# Changing a minibinder against a HicB-like antitoxin, round by round

The target was the HicB-like antitoxin of toxin-antitoxin system domain-containing protein, or possibly one domain of it.

Target sequence: MELTAIIKEGEKQFVALCPEIDAVSQGFSVEEALDNLKEAVEVYIEEMGLPEEIKRSDTLIAHFEVFPHGETTRSIRT

Starting binder sequence: SFDRLLDLWRRRVKREIMNPEVREELLNDIDEAKRRFEEIDEEDLSEDEKFELKAEIIEVLHRKISRAFLENPN

Predicted starting complex, target first:
């Protein structure tokens, strides 16, 4: 089966997120972060089973713009 | 078994969580989950009921660990 990875560059490591399972892993390269994520997701599914949401749904990826006021992030409206 | 998942999480937390206070808290949570599994196994319950109780513990722990990785990536 095919799942989604969203990868973010951190200060010391790459962070990989699988939104379908809400699983997160890290690594010192994109490849390492993906390998760690794959292992975590595989063990989770083997032990917990495949969530019902994954059986019936596609993941969509969207981008949107925001225009924050100033530099404060304490009060963010969504 | 869920023990495979707990062992994997223990290894990842030790390796990847740099904040020592967060790391210790998560390791303690994992150890507590192992103790709860032993208690559940000793209860007079069906296999399905034992699985459900353990799975609930795993789901709670999964969300906490995943949040910690997002908040402490360095």
């Amino acid at each position: 089966m095919e799942l989604t990875a969203i990868i973010k560059e951190g200060e010391k490591q790459f962070v990989a997120l699988c939104p379908e399972i809400d699983a997160v892993s890290q690594g010192f390269s994109v490849e390492e972060a993906l390998d760690n994520l794959k292992e975590a997701v595989e063990v989770y599914i083997e032990e917990m089973g495949l969530p019902e949401e994954i059986k019936r749904s596609d993941t969509l990826i969207a981008h949107f713009e925001v225009f924050p006021h100033g530099e404060t992030t304490r009060s963010i409206r969504t | 078994s869920f023990d495979r998942l707990l062992d994997l999480w223990r290894r990842r937390v030790k390796r990847e969580i740099m904040n020592p206070e967060v790391r210790e808290e998560l390791l303690n949570d994992i150890d507590e989950a192992k103790r709860r599994f032993e208690e559940i196994d000793e209860e007079d319950l069906s296999e399905d009921e034992k699985f459900e109780l353990k799975a609930e513990i795993i789901e709670v722990l999964h969300r906490k660990i995943s949040r910690a990785f997002l908040e402490n990536p360095n």

All structures and binding effects described here were computed, and none was measured.

## Round 1: N74Q

N74Q lengthened the binder's last residue. The starting design could not be placed reliably on the target, so Asn74 had no known partners. Put simply, the variant was predicted to stick about as before. Its placement stayed uncertain, and the change was dropped.

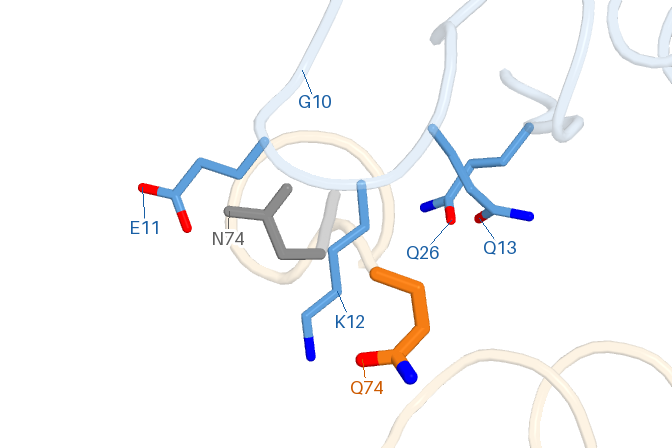
N74Q beside target Gly10 to Gln13 and Gln26, with the old side chain gray, the new one orange and target residues blue. The close-ups each come from a single predicted structure, whose polar contacts are dashed; the discussion ignores those that don't recur across predictions.

## Round 2: F2K

F2K replaced Phe2 in the binder's first helix, whose partners were also unknown. Against the best design so far, the variant roughly tied on predicted affinity. Lys2 hydrogen-bonded with target Glu47 and leaned on Met48, to no evident benefit, and was not kept.

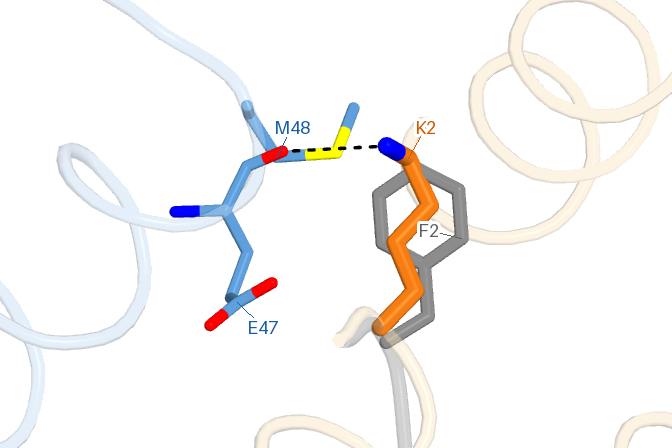
F2K beside target Glu47 and Met48.

## Round 3: I17A

I17A shortened Ile17, a binder loop residue with no established partners. With this change, predicted affinity increased, and I17A was carried forward. Ala17 made no lasting contact with the target, so its contacts did not explain the gain.

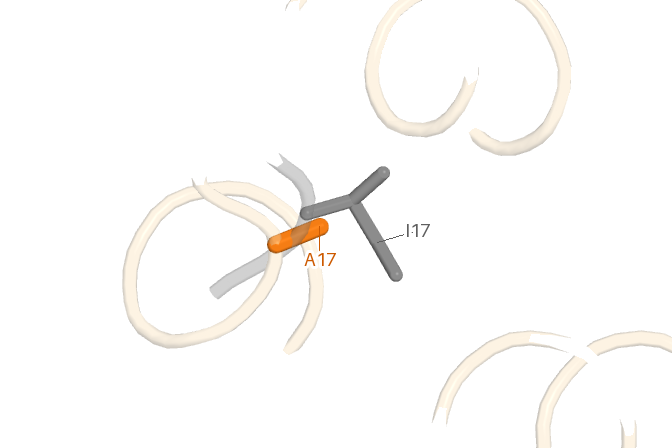
I17A, with no target residue near enough to draw.

## Round 4: R11G, A55M and S66T

Binder Arg11 in helix 1 had grazed target Glu39. In helix 3, Ala55 had grazed target Met48, while Ser66 had hydrogen-bonded to the target's Asp22 backbone and rested on Val24. Taken together, the changes lowered predicted affinity and were discarded.

Gly11 lost contact, Met55 packed against target Met48, and Thr66 kept serine's partners. Glycine may have loosened the helix, but its effect was not isolated.

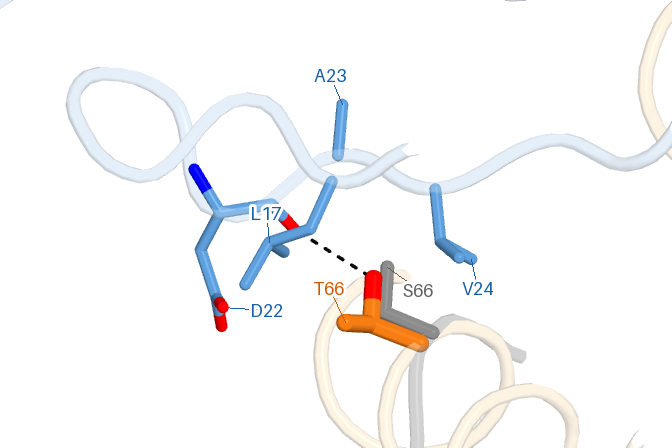
S66T among target Leu17, Asp22, Ala23 and Val24.

## Round 5: L70W

L70W enlarged Leu70 in binder helix 3, which had only brushed target Val15 and Val24. Put simply, the change made the modelled binder stick more tightly, and it was kept.

Trp70 lay against target Lys8, Val15, Leu17 and Val24, with a backbone hydrogen bond to Lys8. Covering this largely hydrophobic strand surface probably helped the design at this stage, though such benefits can depend on the rest of the binder.

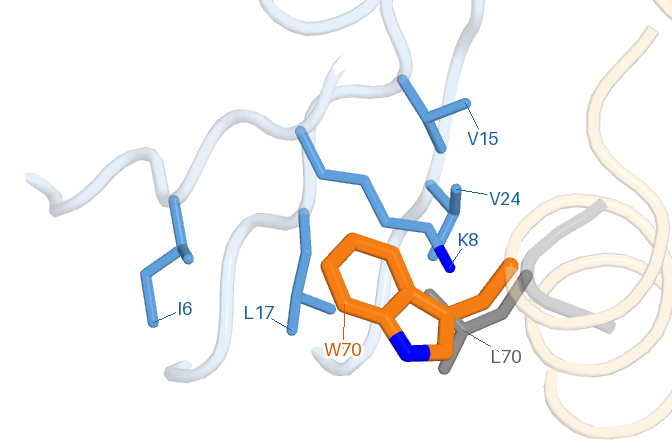
L70W against target Ile6, Lys8, Val15, Leu17 and Val24.

## Round 6: I58V, F69D and N74H

In binder helix 3, Ile58 had touched target Met48, and Phe69 target Val24. The binder's Asn74 had paired backbones with target Glu11 to Gln13 and hydrogen-bonded to Gln13 and Gln26. Against the best design so far, the variant lost heavily on predicted affinity and was rejected.

It could no longer be placed reliably. Putting a charged aspartate against hydrophobic valine was one plausible cause, though any of the changes could have contributed.

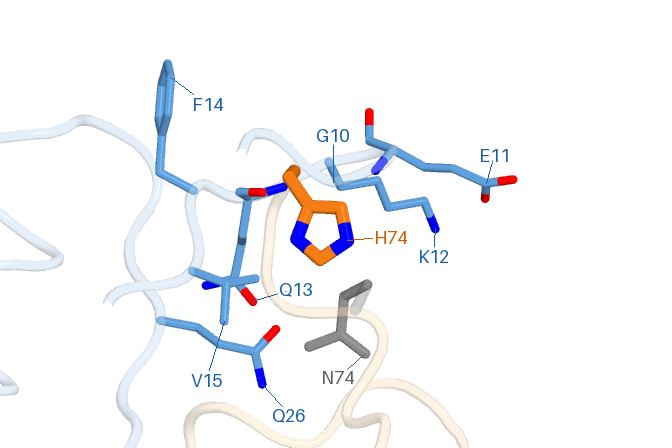
N74H, laid onto the earlier design's pose, near target Gly10 to Val15 and Gln26.

## Round 7: R15E, E16A, P73V and N74Q

Around the end of binder helix 1, Arg15 had formed a salt bridge with target Glu39, and Glu16 had met target Ser25, Gln26 and Asn36. In the binder's tail, Pro73 had touched target Gly10, and Asn74 had bonded to target Glu11 to Gln13 and Gln26. With these changes, computed affinity increased, and all four were adopted.

Glu15 made a backbone hydrogen bond to target Gln13, Ala16 rested on target Gln26, and Val73 on target Gln13 and Val15. Gln74 kept the backbone pairing. Contacts also shifted along helix 1, where Leu8 gained target Ala40, suggesting a better overall seating that no single change could claim.

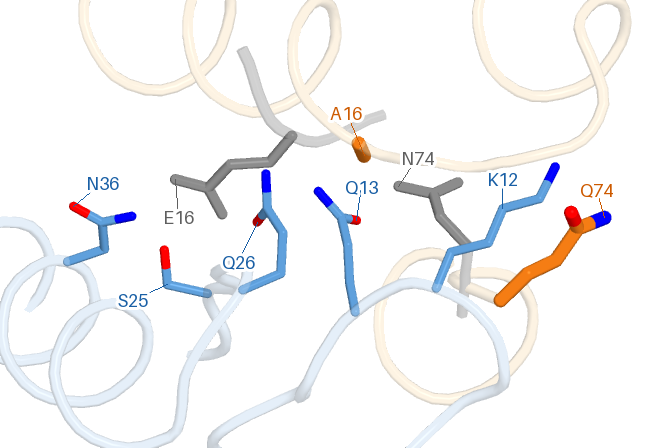
N74Q and E16A with target Lys12, Gln13, Ser25, Gln26 and Asn36.

## Round 8: R12S

Arg12 in binder helix 1 had hydrogen-bonded with target Ser25, Gln26 and Asn36 and formed a salt bridge with Glu39. Relative to the best design so far, R12S lowered predicted affinity and was set aside. Ser12 only skimmed target Gln26, so in this sequence the lost polar contacts apparently went uncompensated.

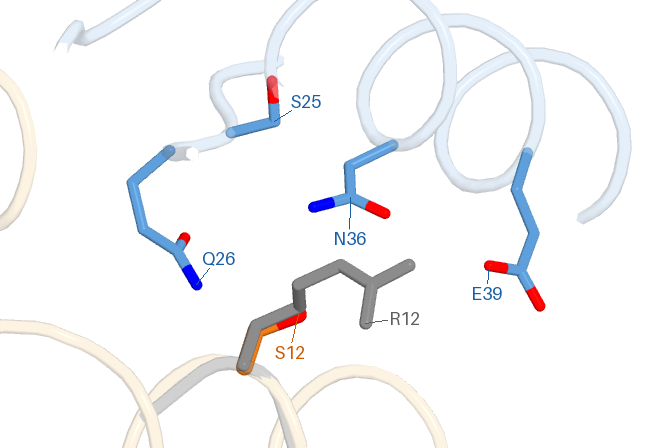
R12S near target Ser25, Gln26, Asn36 and Glu39.

## Round 9: D48A

D48A removed a charge from binder helix 3, where Asp48 had no steady target partner. Put simply, the binder was predicted to stick much as before. Ala48 also stayed off the interface, which probably explained the tie, and was not kept.

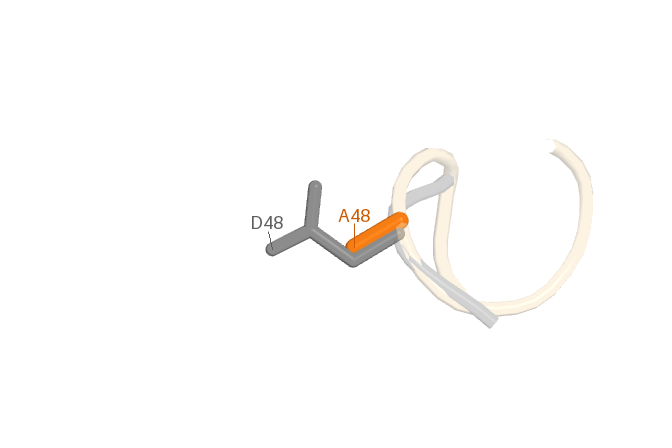
D48A, with no target residue within drawing range.

## Round 10: A55I

A55I enlarged binder Ala55, which by now rested on target Met48. Against the best design so far, the variant about tied on modelled affinity and was dropped. Ile55 met the same methionine, suggesting that extra bulk added little there.

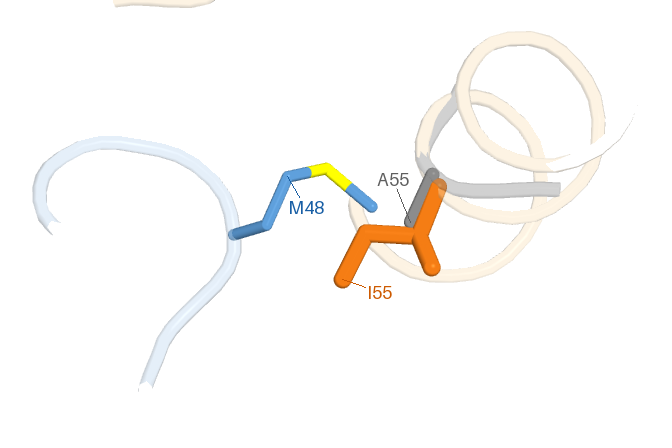
A55I beside target Met48.

## Round 11: S1H, R4H, S66R and F69W

Binder Ser1 had made a backbone hydrogen bond to target Glu47, and Arg4 had touched target Val43 and paired with the charges of Glu46 and Glu47. Binder Ser66 and Phe69 had shared target Val24, with the serine also bonding to the Asp22 backbone. With these changes, predicted affinity fell sharply, and none was kept.

His1 lost the hydrogen bond and His4 the salt bridges. Arg66 traded its hydrogen bond for a salt bridge with target Asp22, and Trp69 spread over target Val24 to Gln26. Mostly uncharged histidine may have suited the acidic patch poorly, or the larger residues may have crowded helix 3.

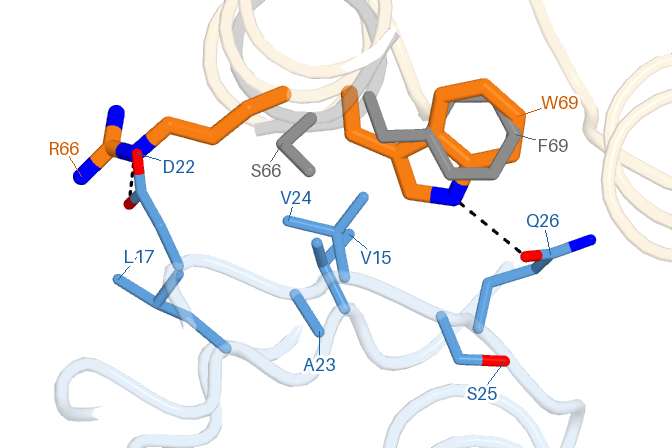
F69W and S66R against target Val15, Leu17 and Asp22 to Gln26.

## Round 12: Q74E

Binder Gln74 had paired its backbone with target Glu11 to Gln13. Relative to the best design so far, Q74E left predicted affinity about level and was not adopted. Glu74 kept the pairing and added a salt bridge to target Lys12, perhaps too exposed to water to matter.

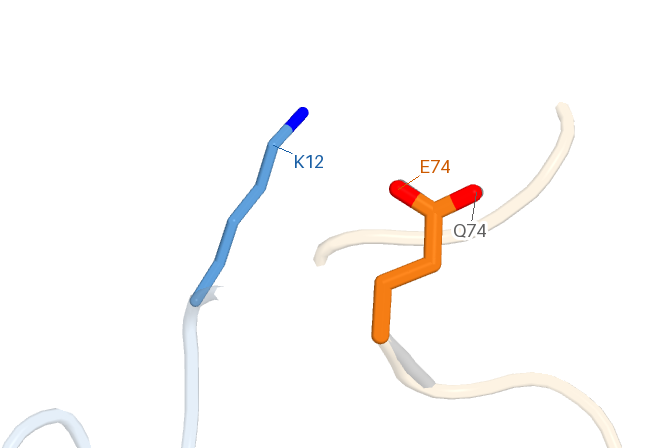
Q74E beside target Lys12.

## Round 13: W70L

W70L restored leucine in place of binder Trp70, which had covered target Lys8, Val15 and Leu17. Put simply, the variant was expected to stick about as tightly, and Trp70 stayed. Leu70 touched only target Val24. The changes from round 7 may have made the large ring dispensable.

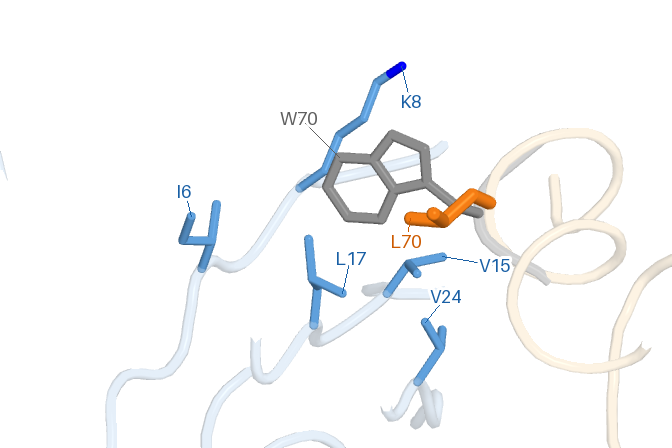
W70L against target Ile6, Lys8, Val15, Leu17 and Val24.

## Round 14: A16Y

A16Y enlarged Ala16, a binder loop residue lying on target Gln26. Against the best design so far, the variant drew about even on computed affinity and was dropped.

Tyr16 reached target Gln13, Gln26, Gly27 and Phe28 and hydrogen-bonded to Glu32 and Asn36. However, binder Arg12 and Glu15 lost backbone hydrogen bonds, and Glu15 approached the like charge of target Glu32. Gains and losses may have cancelled.

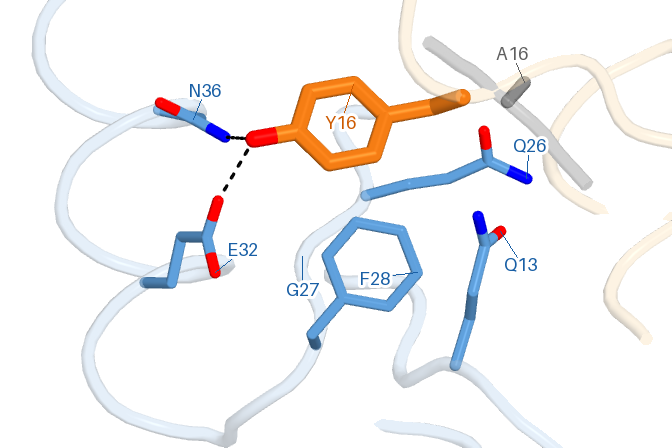
A16Y among target Gln13, Gln26 to Phe28, Glu32 and Asn36.

## Round 15: F2W, L5S, A55I and F69Y

Binder Phe2 had lain against target Glu47 and Met48, Leu5 against target Val43 and Tyr44, Ala55 against target Met48, and Phe69 against target Val24. With these changes, predicted affinity decreased greatly, and the set was rejected.

Trp2, Ile55 and Tyr69 kept those packing partners, whereas Ser5 hydrogen-bonded to target Glu47 instead, and binder Arg4 lost its salt bridge to that glutamate. Losing leucine's hydrophobic packing was a likely cause, though not an isolated one.

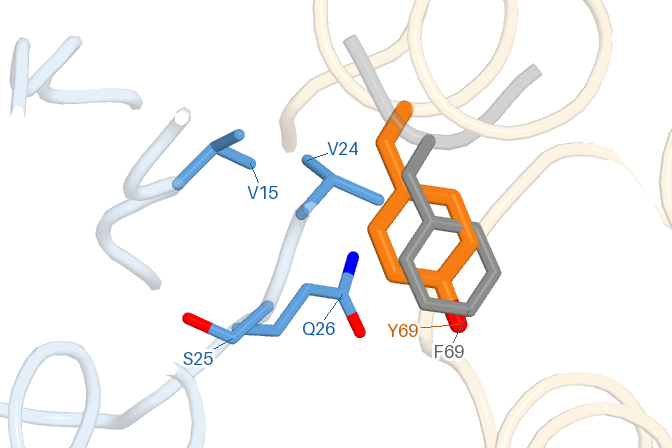
F69Y near target Val15, Val24, Ser25 and Gln26.

## Round 16: E15R, A16I, A55L and H62E

Binder Glu15, Ala16 and Ala55 had contacted target Gln13, Gln26 and Met48, respectively. His62 in binder helix 3 had hydrogen-bonded to the target backbone at Ile21 and Asp22 and nestled against Ala23 and Tyr44. Considered together, the changes lowered predicted affinity steeply and were discarded.

No dependable binding position emerged. Glutamate cannot donate hydrogen bonds as histidine does and may have been repelled by target Asp22, although the other changes could share the blame.

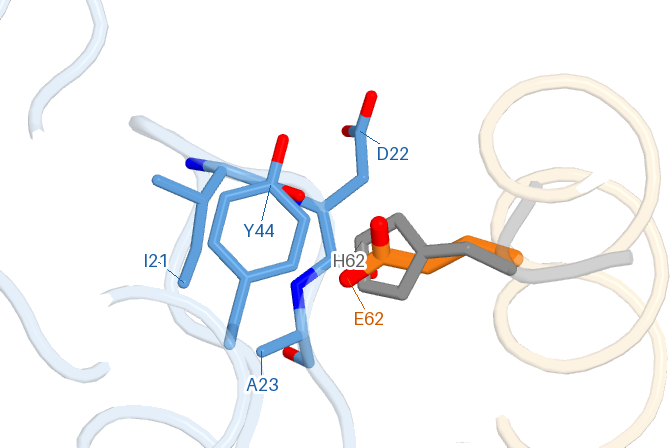
H62E among target Ile21, Asp22, Ala23 and Tyr44.

## Round 17: F2L, R12S and F69L

Binder Phe2 had touched target Glu47 and Met48, Arg12 had engaged target Ser25, Gln26, Asn36 and Glu39, and Phe69 had covered target Val24. Put simply, the changes were predicted to make the binder stick more tightly, and all three were carried forward.

Both leucines kept the packing partners of the rings they replaced, and Ser12 now hydrogen-bonded to target Gln26. Since R12S alone had hurt, the smaller leucines may have let serine settle closer, or simply outweighed its cost.

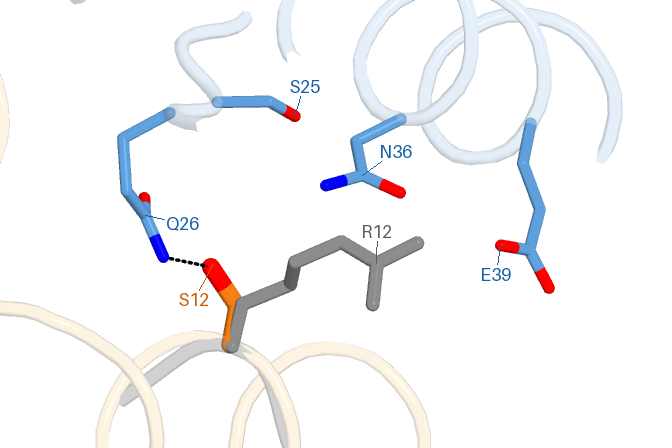
R12S with target Ser25, Gln26, Asn36 and Glu39.

## Round 18: R4V, A17L and V73N

Binder Arg4 had formed salt bridges with target Glu46 and Glu47, Ala17 now sat against target Lys12 and Gln13, and Val73 against target Gln13, Val15 and Gln26. Against the best design so far, the variant lost badly on predicted affinity and was rejected.

Val4 merely brushed target Val43, Leu17 added target Phe28, and Asn73 retained only target Val15. The missing salt bridges and lost contacts around target Gln13 and Gln26 probably both contributed.

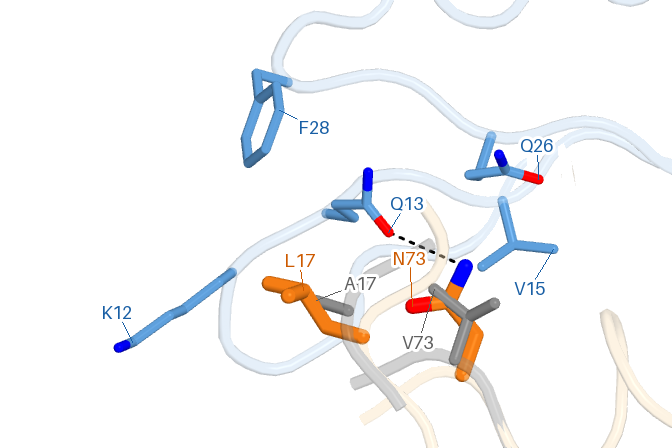
A17L and V73N near target Lys12, Gln13, Val15, Gln26 and Phe28.

## Round 19: W70L

W70L again replaced binder Trp70, which had spanned target Lys8, Val15, Leu17 and Val24. With this change, predicted affinity stayed about the same, and Trp70 remained. Leu70 kept only the backbone hydrogen bond to target Lys8, again suggesting that the ring's packing had become optional.

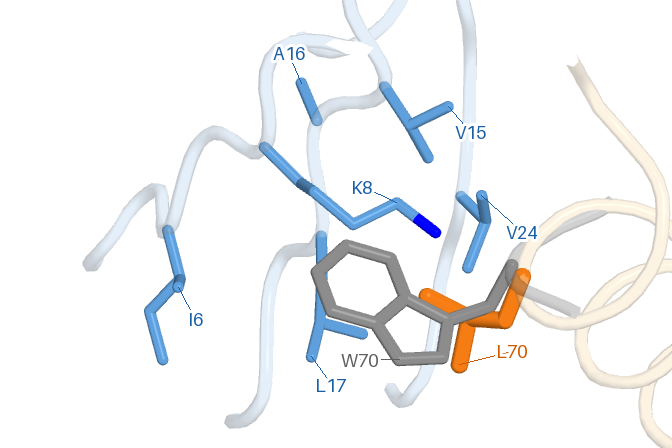
W70L beside target Ile6, Lys8, Val15 to Leu17 and Val24.

## The final design

The best design overall came from round 17 and carried F2L, R12S, R15E, E16A, I17A, F69L, L70W, P73V and N74Q. It was predicted to bind far better than the start, with a confidently modelled interface.

Final binder sequence: SLDRLLDLWRRSVKEAAMNPEVREELLNDIDEAKRRFEEIDEEDLSEDEKFELKAEIIEVLHRKISRALWENVQ

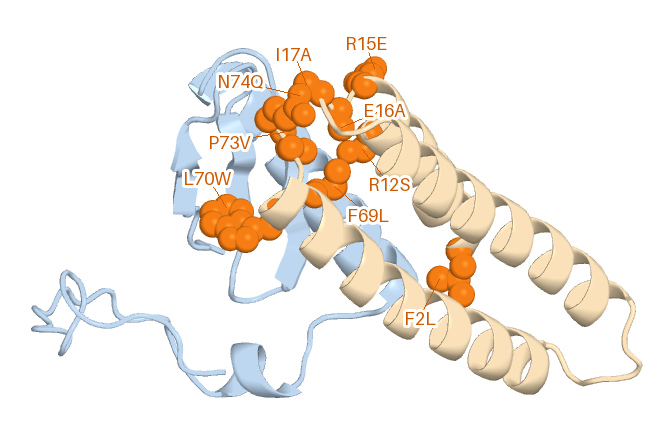
The whole final complex, with the target pale blue, the binder pale orange and side chains that differ from the start as orange spheres.

## What this target wants from a binder

Along the target's helix, the predictions favored hydrophobic packing edged with positive charge. Binder Leu2, Leu5 and Leu8 covered target Ala40, Val43, Tyr44 and Met48, with binder Ala55 and Ile58 also meeting that methionine. Binder Arg4 paired with target Glu46 and Glu47, and Arg11 with target Glu39.

Along the target's strands, the favored design offered hydrogen bonds from His62 and Ser66 to the target's Asp22 backbone, and hydrophobic side chains at binder positions 69, 70 and 73 over target Val15, Leu17 and Val24. Tryptophan at 70 helped early, but leucine later did about as well. Near target Gln13 and Gln26, the predictions favored small residues at binder positions 12, 16 and 17, although Ser12 succeeded only alongside Leu2 and Leu69, and tyrosine was tolerated at 16. Binder position 74 held the target's Glu11 to Gln13 loop through its backbone, whether as asparagine, glutamine or glutamate.

The predictions disfavored binders that lost Arg4, put glycine at 11, made 5 or 73 polar, or placed acids at 62 or 69, though each warning came from grouped changes. Extra bulk at 16 or 55 and a new salt bridge at 74 brought no clear predicted gain.